# A nanobody against a Rhizobium Nudix hydrolase domain

The target is a Nudix hydrolase domain-containing protein from Rhizobium, possibly shown here as just one of its domains.

Target sequence: MKDRAVCIEKSMATAQIRVAIQAIGQSHQPLVSSGITPRAGVCILLVGAHDPEIVMIERAANLRVHAGQWGLPGGRVEPGESDLQAALRELQEELGIRLLENSVIGRLDPFLTRSGFLISPFVCQSTNDQPLVPNPAEVTAVFTVRLSELLEPDRFEHFELIETRRISIKMRVNGGYVFAPTAAMLYQFREILLGRLTSVSHYEQPMFAWS

The binder is a 126-residue nanobody (VHH), numbered sequentially along its chain rather than by an antibody scheme.

Starting design: EVQLQASGGGLVQAGGSLRLSCAASGRTSGLKAMAWFRQAPGKEREFVTAIGLSRILLSYTDSVKGRFTISRDNAKNTVYLEMNSLKPEDTAVYYCATGEKIVSYSGREESDYDYWGQGTQVTVSS

The site consists mostly of strands and loops. The binder's CDR2 runs along target residues V142 to R146 and reaches V47, E53, L132, P134 and E149. Its CDR3 meets target W70, E58 and N174, while its framework touches T140 and P136.

All structures and binding changes here come from a model's predictions, not from measurements. Each round mutates the binder and compares the result with the reference, the best design so far.

## Round 1: S54→D/L57→Y/V103→L/Y105→N

Does S54→D/L57→Y/V103→L/Y105→N sacrifice predicted binding strength?

Prediction: No, strength improves, and this becomes the reference. Binder position 54 trades a backbone hydrogen bond for a salt bridge with target R146. Y57 rests on target F143 as leucine did, and L103 brushes F143 as well as N174. N105 stays against target W70 but exchanges a backbone bond with N174 for a hydrogen bond to the G176 backbone. No single mutation can take the credit.

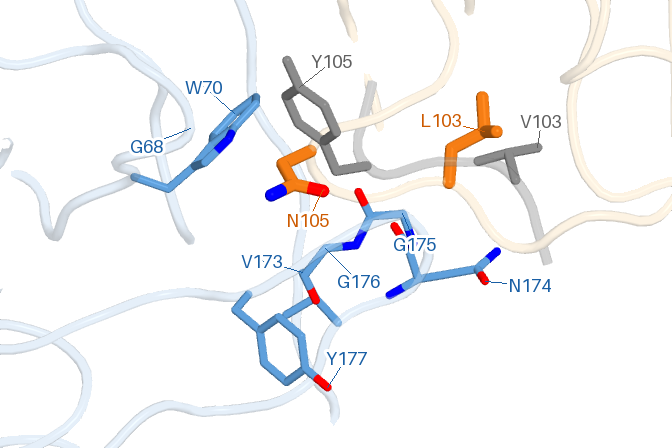
Y105→N and V103→L near target W70, N174 and G176, with old side chains gray, new ones orange and target residues blue. Throughout, dashed lines are the polar contacts of just the one model drawn; the description keeps to bonds found in a majority of the models.

## Round 2: I56→G

Can I56→G be regarded as beneficial for engaging the target?

Prediction: No, it is highly detrimental. The binder's I56 nestles against target V47, E53, L132 and T144, and its backbone hydrogen-bonds to E53. With glycine, the model finds no convincing placement for the binder, probably because a largely hydrophobic anchor is gone.

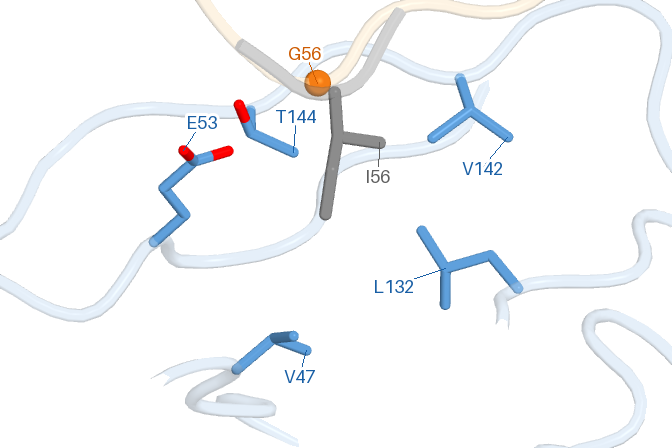
I56→G with target V47, E53, L132 and T144.

## Round 3: D54→E/I56→G

What is your best estimate: does D54→E/I56→G strengthen, weaken or preserve binding?

Prediction: It weakens binding greatly, by this estimate. Glutamate keeps the charge that pairs with target R146, but again no reliable complex emerges. I56→G is enough to cause that, so little can be learned about E54.

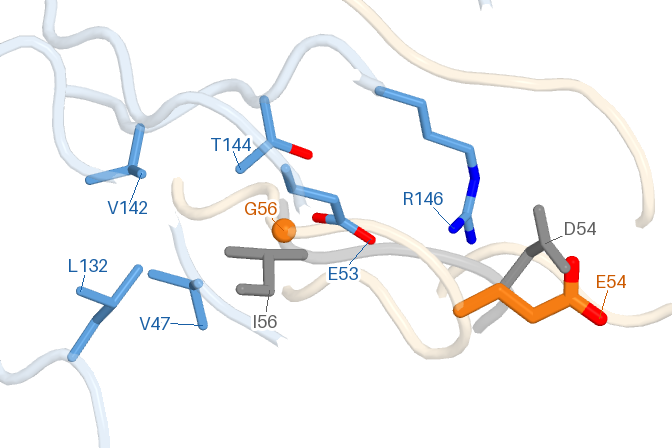
I56→G and D54→E with target V47, L132, T144 and R146.

## Round 4: N105→G

Is N105→G deleterious to modelled binding?

Prediction: No, it is advantageous, and G105 joins the reference. Asparagine lies against target W70 and bonds to the G176 backbone, whereas glycine only grazes W70, F143, V173 and N174. The contacts do not explain the gain; perhaps glycine's flexibility lets CDR3 settle more comfortably.

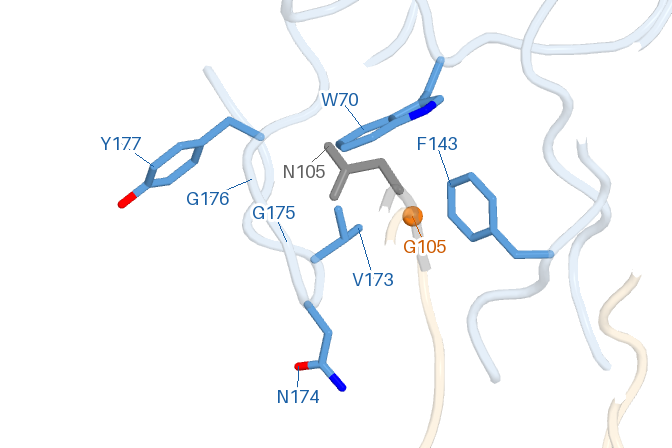
N105→G with target W70, F143, N174 and G176.

## Round 5: I56→M/R108→Y

In your opinion, does I56→M/R108→Y push predicted affinity up or down?

Prediction: Down, a long way. M56 still touches target L132 and T144 but loses isoleucine's contact with V47 and the backbone bond to E53. Y108 offers target E58 a hydrogen bond in place of arginine's salt bridge. Either loss, or both, could be responsible.

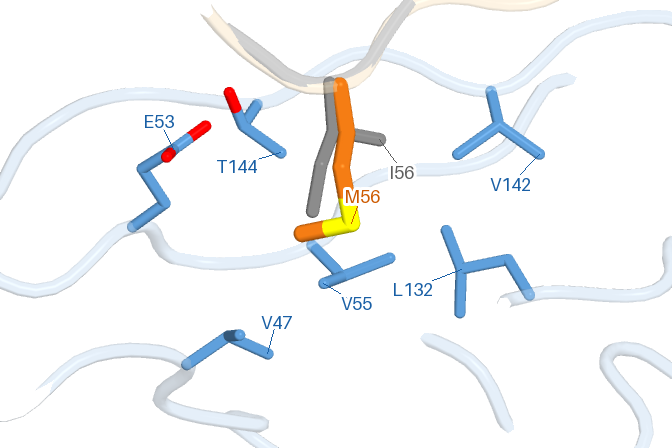
I56→M with target V47, E53, L132 and T144.

## Round 6: S59→Q/S104→L

Does S59→Q/S104→L improve modelled binding, or is it a liability?

Prediction: Neither; it is about neutral, and the reference stands. Binder position 59 touches target A141 either way. L104 keeps serine's contact with target F143 and backbone bond with N174, and reaches V145 and E149, but gives up a hydrogen bond to the T144 backbone. Gains and losses may cancel.

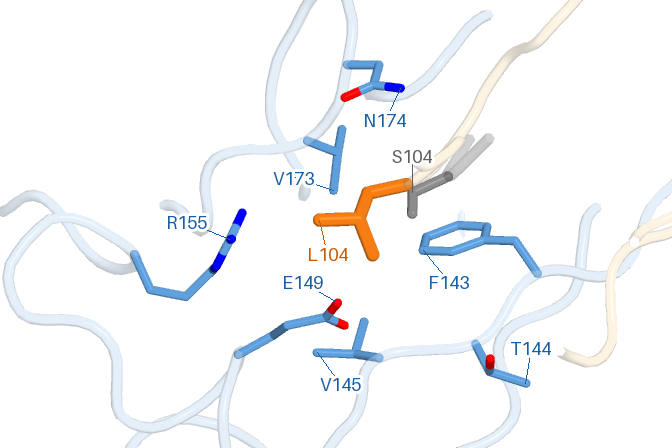
S104→L with target F143, T144, V145 and E149.

## Round 7: L58→M/S104→E

Is any predicted strength sacrificed by L58→M/S104→E?

Prediction: No, binding improves, and both mutations enter the reference. Like leucine, M58 leans on target P134 and pairs its backbone with V142. E104 loses serine's bond to target T144, but lies against F143, V173 and N174, hydrogen-bonds to the N174 backbone and forms a salt bridge with R155. That bridge plausibly outweighs the nearby negative charge of target E149, though this round cannot separate the two mutations.

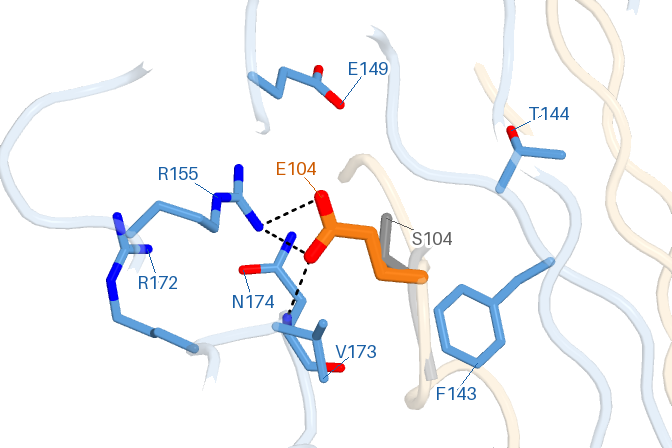
S104→E with target F143, E149, R155 and N174.

## Round 8: M58→A/E104→V/G105→S/R108→V

Would M58→A/E104→V/G105→S/R108→V count as beneficial for engaging the target?

Prediction: No, it is severely detrimental, and the binder's position becomes uncertain. The mutations remove the side chains that bridge to target R155 and E58, shorten the one against P134, and replace a glycine whose backbone now bonds with N174. The blame cannot be apportioned.

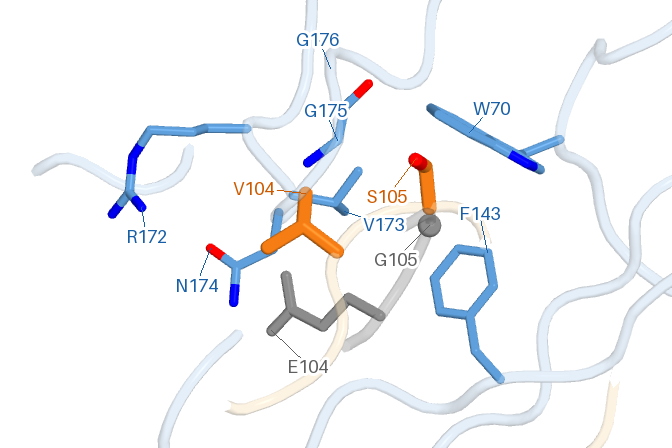
E104→V and G105→S, laid onto the reference's pose, with target W70, F143 and N174.

## Round 9: D54→E

By your best estimate, does D54→E strengthen, weaken or preserve binding?

Prediction: It weakens binding. In the current reference, the binder's D54 only skims target R146, and E54 makes no lasting contact with the target. The charge is unchanged, so the extra length may suit this part of CDR2 poorly.

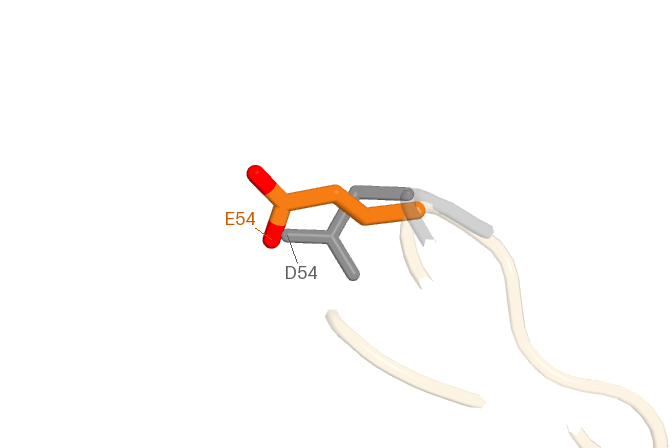
D54→E, with no target residue close enough to be drawn.

## Round 10: R55→W/I56→V/M58→G/R108→K

Is R55→W/I56→V/M58→G/R108→K deleterious to modelled binding?

Prediction: Yes, strongly so, with no dependable binding arrangement. Tryptophan cannot reproduce the salt bridge from binder R55 to target E149, while valine and glycine offer less hydrophobic surface to the target around L132 and P134. Lysine keeps the charge facing target E58 but has a shorter reach. Any of these could contribute.

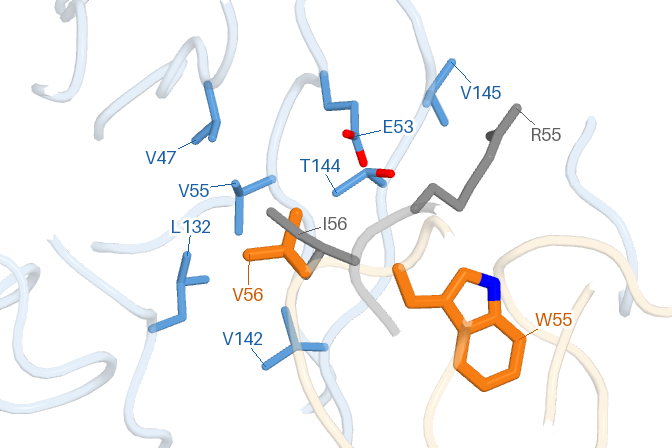
I56→V and R55→W, laid onto the reference's pose, with target V47, E53, L132 and T144.

## Round 11: E104→V

Which way do you think E104→V pushes predicted affinity?

Prediction: Sharply down. V104 hydrogen-bonds to target N174 through its backbone, but the salt bridge with R155 and the close fit against F143 and V173 disappear. Since serine and leucine are tolerated in earlier backgrounds, lost charge may be only part of the reason; valine's branching next to the backbone may also fit badly.

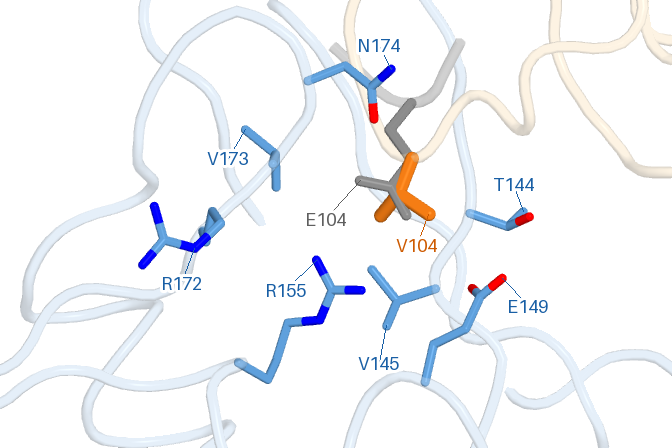
E104→V with target E149, R155, V173 and N174.

## Round 12: R55→Y/S106→L

Is R55→Y/S106→L an improvement or a liability for modelled binding?

Prediction: It is a major liability, leaving the complex poorly defined. The binder's R55 bridges to target E149, bonds to the T144 backbone and lies along R146 despite their like charges. Tyrosine lacks that positive charge, and leucine adds bulk where binder S106 pairs its backbone with target N174. The two effects are not separable here.

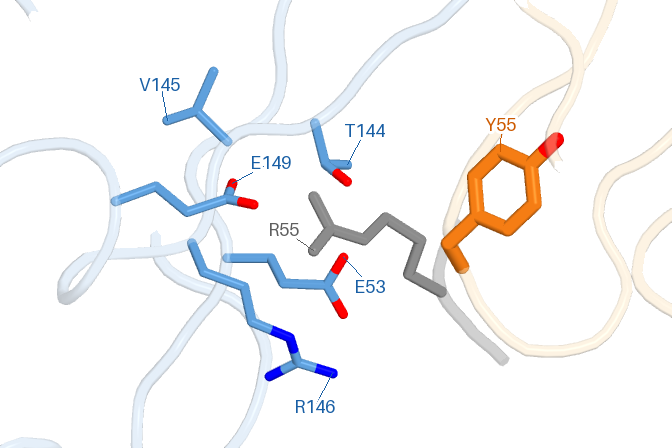
R55→Y with target T144, R146 and E149.

## Round 13: R55→L

Does R55→L sacrifice predicted binding strength?

Prediction: Yes, a great deal. The model can no longer dock the binder with confidence. Leucine could mimic arginine's hydrocarbon stem, but its side chain can bond with neither target E149 nor T144, which suggests that arginine's charged tip matters.

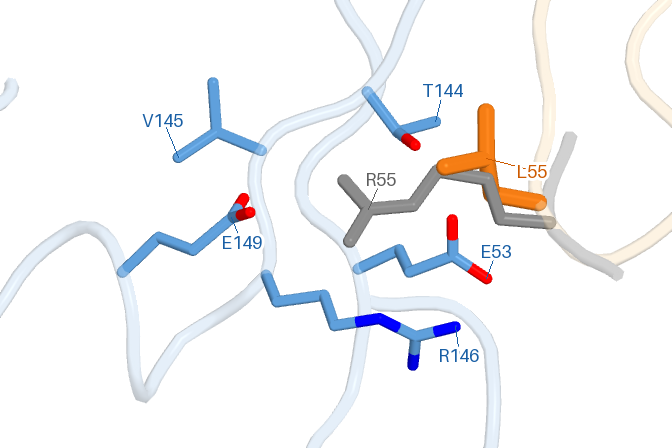
R55→L with target T144, R146 and E149.

## Round 14: R55→T

Can R55→T be considered beneficial for target engagement?

Prediction: No, it is very detrimental. T55 makes only glancing contact with target E53, T144 and R146, and arginine's salt bridge and hydrogen bond are gone. Polarity alone seems insufficient without length and positive charge.

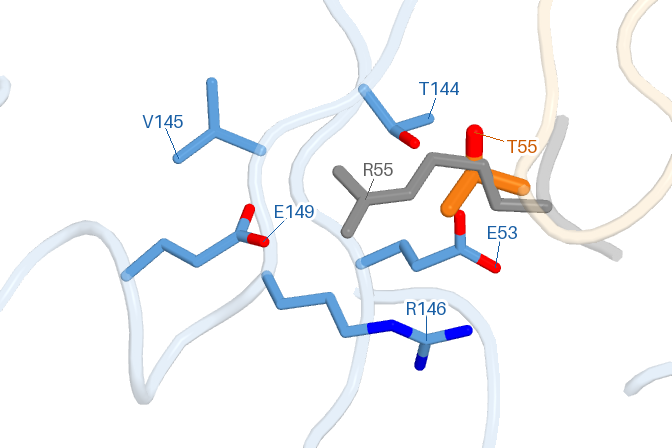
R55→T with target E53, T144, R146 and E149.

## Round 15: R55→K/I56→T

Would you estimate that R55→K/I56→T strengthens, weakens or preserves binding?

Prediction: It weakens binding, though less than the uncharged replacements at 55 do. K55 retains the bridge to target E149 and the bond to the T144 backbone. T56 adds hydrogen bonds with target E53 and T144 but loses V47 and L132. The missing hydrophobic contact is a plausible cause, although lysine may share the cost.

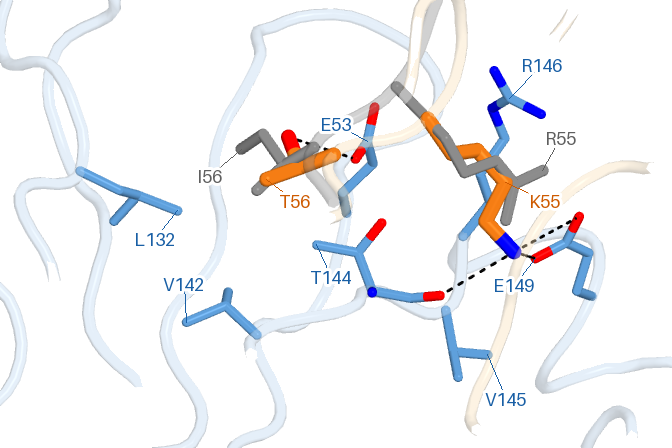
I56→T and R55→K with target E53, L132, T144 and E149.

## Round 16: S106→A

Is S106→A deleterious to modelled binding?

Prediction: No, it is roughly neutral, and the reference keeps serine. Binder S106 shares a backbone hydrogen bond with target N174, whereas alanine simply rests against that residue. The serine hydroxyl appears dispensable.

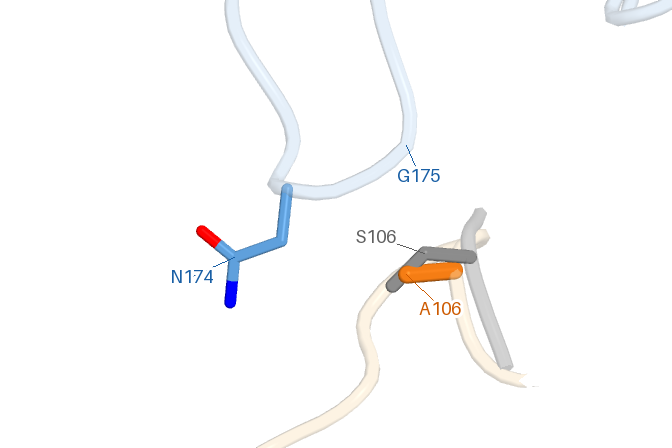
S106→A with target N174 and G175.

## Round 17: D54→Q

What is your view: does D54→Q move predicted affinity up or down?

Prediction: Far down, with no trustworthy placement of the binder. Aspartate's faint contact with target R146 does not explain so large a drop. Glutamine has glutamate's length without its charge, so a short side chain and an acid near R146 may both help.

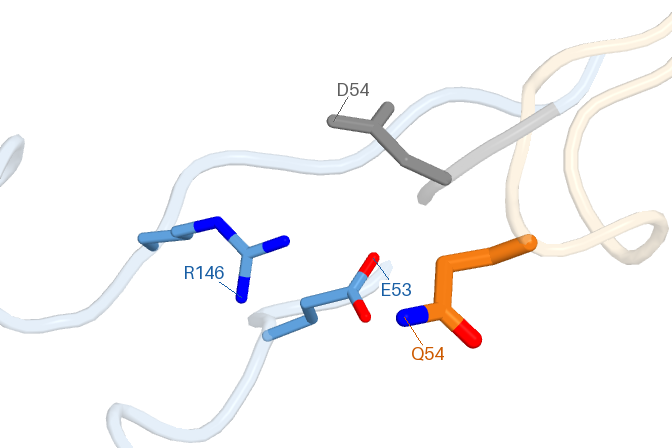
D54→Q, laid onto the reference's pose, with target E53 and R146.

## Round 18: Y57→F/M58→L/E104→T/G105→Y

Does Y57→F/M58→L/E104→T/G105→Y improve modelled binding, or is it a liability?

Prediction: It is a large liability. F57 and L58 preserve the contacts with target F143, P134 and V142. T104, branched like valine, loses target R155 and V173, while Y105 keeps the backbone bond with N174 and adds contact with A67 and G175. Binder K65 also lets go of target P136. The CDR3 mutations are the likelier cause, but neither is isolated.

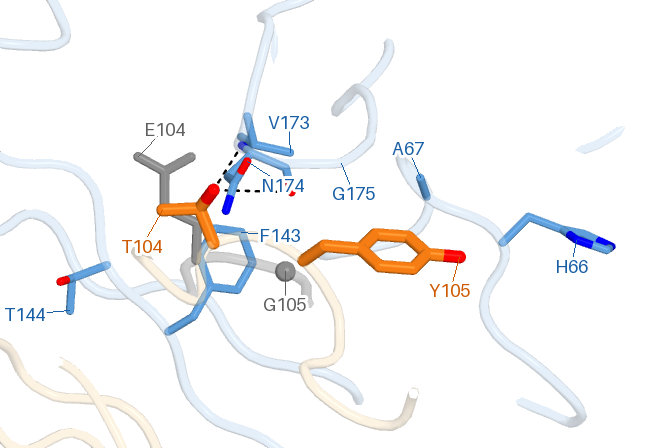
E104→T and G105→Y with target A67, F143, N174 and G175.

## The best design

The design from round 7 is the best overall. It carries S54→D/L57→Y/L58→M/V103→L/S104→E/Y105→G and is predicted to bind far better than the start, with a confidently modelled interface.

Final design: EVQLQASGGGLVQAGGSLRLSCAASGRTSGLKAMAWFRQAPGKEREFVTAIGLDRIYMSYTDSVKGRFTISRDNAKNTVYLEMNSLKPEDTAVYYCATGEKILEGSGREESDYDYWGQGTQVTVSS

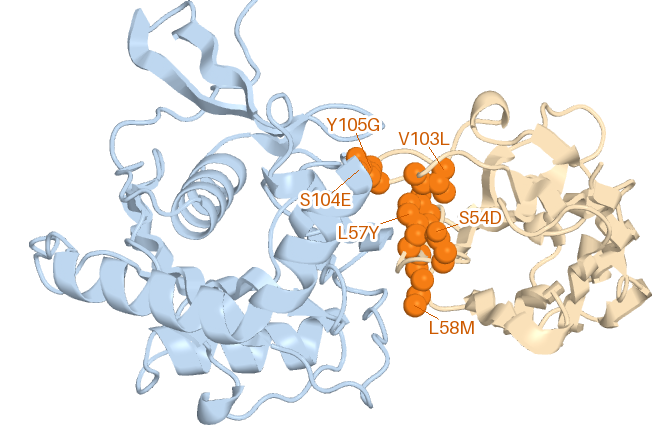
The final complex, with the target pale blue, the binder pale orange and side chains that differ from the start as orange spheres.

## What this target wants from a binder

In CDR2, the predictions favor a long, positive side chain at 55, best arginine, reaching target E149 and T144. Beside it they favor isoleucine at 56, against target V47 and L132. Position 54 does better with aspartate than with glutamate or glutamine. Y57 and M58 cover target F143 and P134, although neither is tested alone, and the backbones of binder M58 and Y60 pair with target V142 and T140.

In CDR3, the predictions favor glutamate at 104, facing target R155, and glycine at 105, within a stretch whose backbone bonds to target N174. Position 106 accepts serine or alanine. R108 bridges to target E58 and seems worth keeping, though it is only ever changed alongside other residues.

The changes to avoid, by these predictions, are an uncharged residue at 55, glycine at 56, a longer side chain at 54 and valine at 104. Methionine, valine or threonine at 56 and threonine at 104 are also suspect, but are seen only in combinations.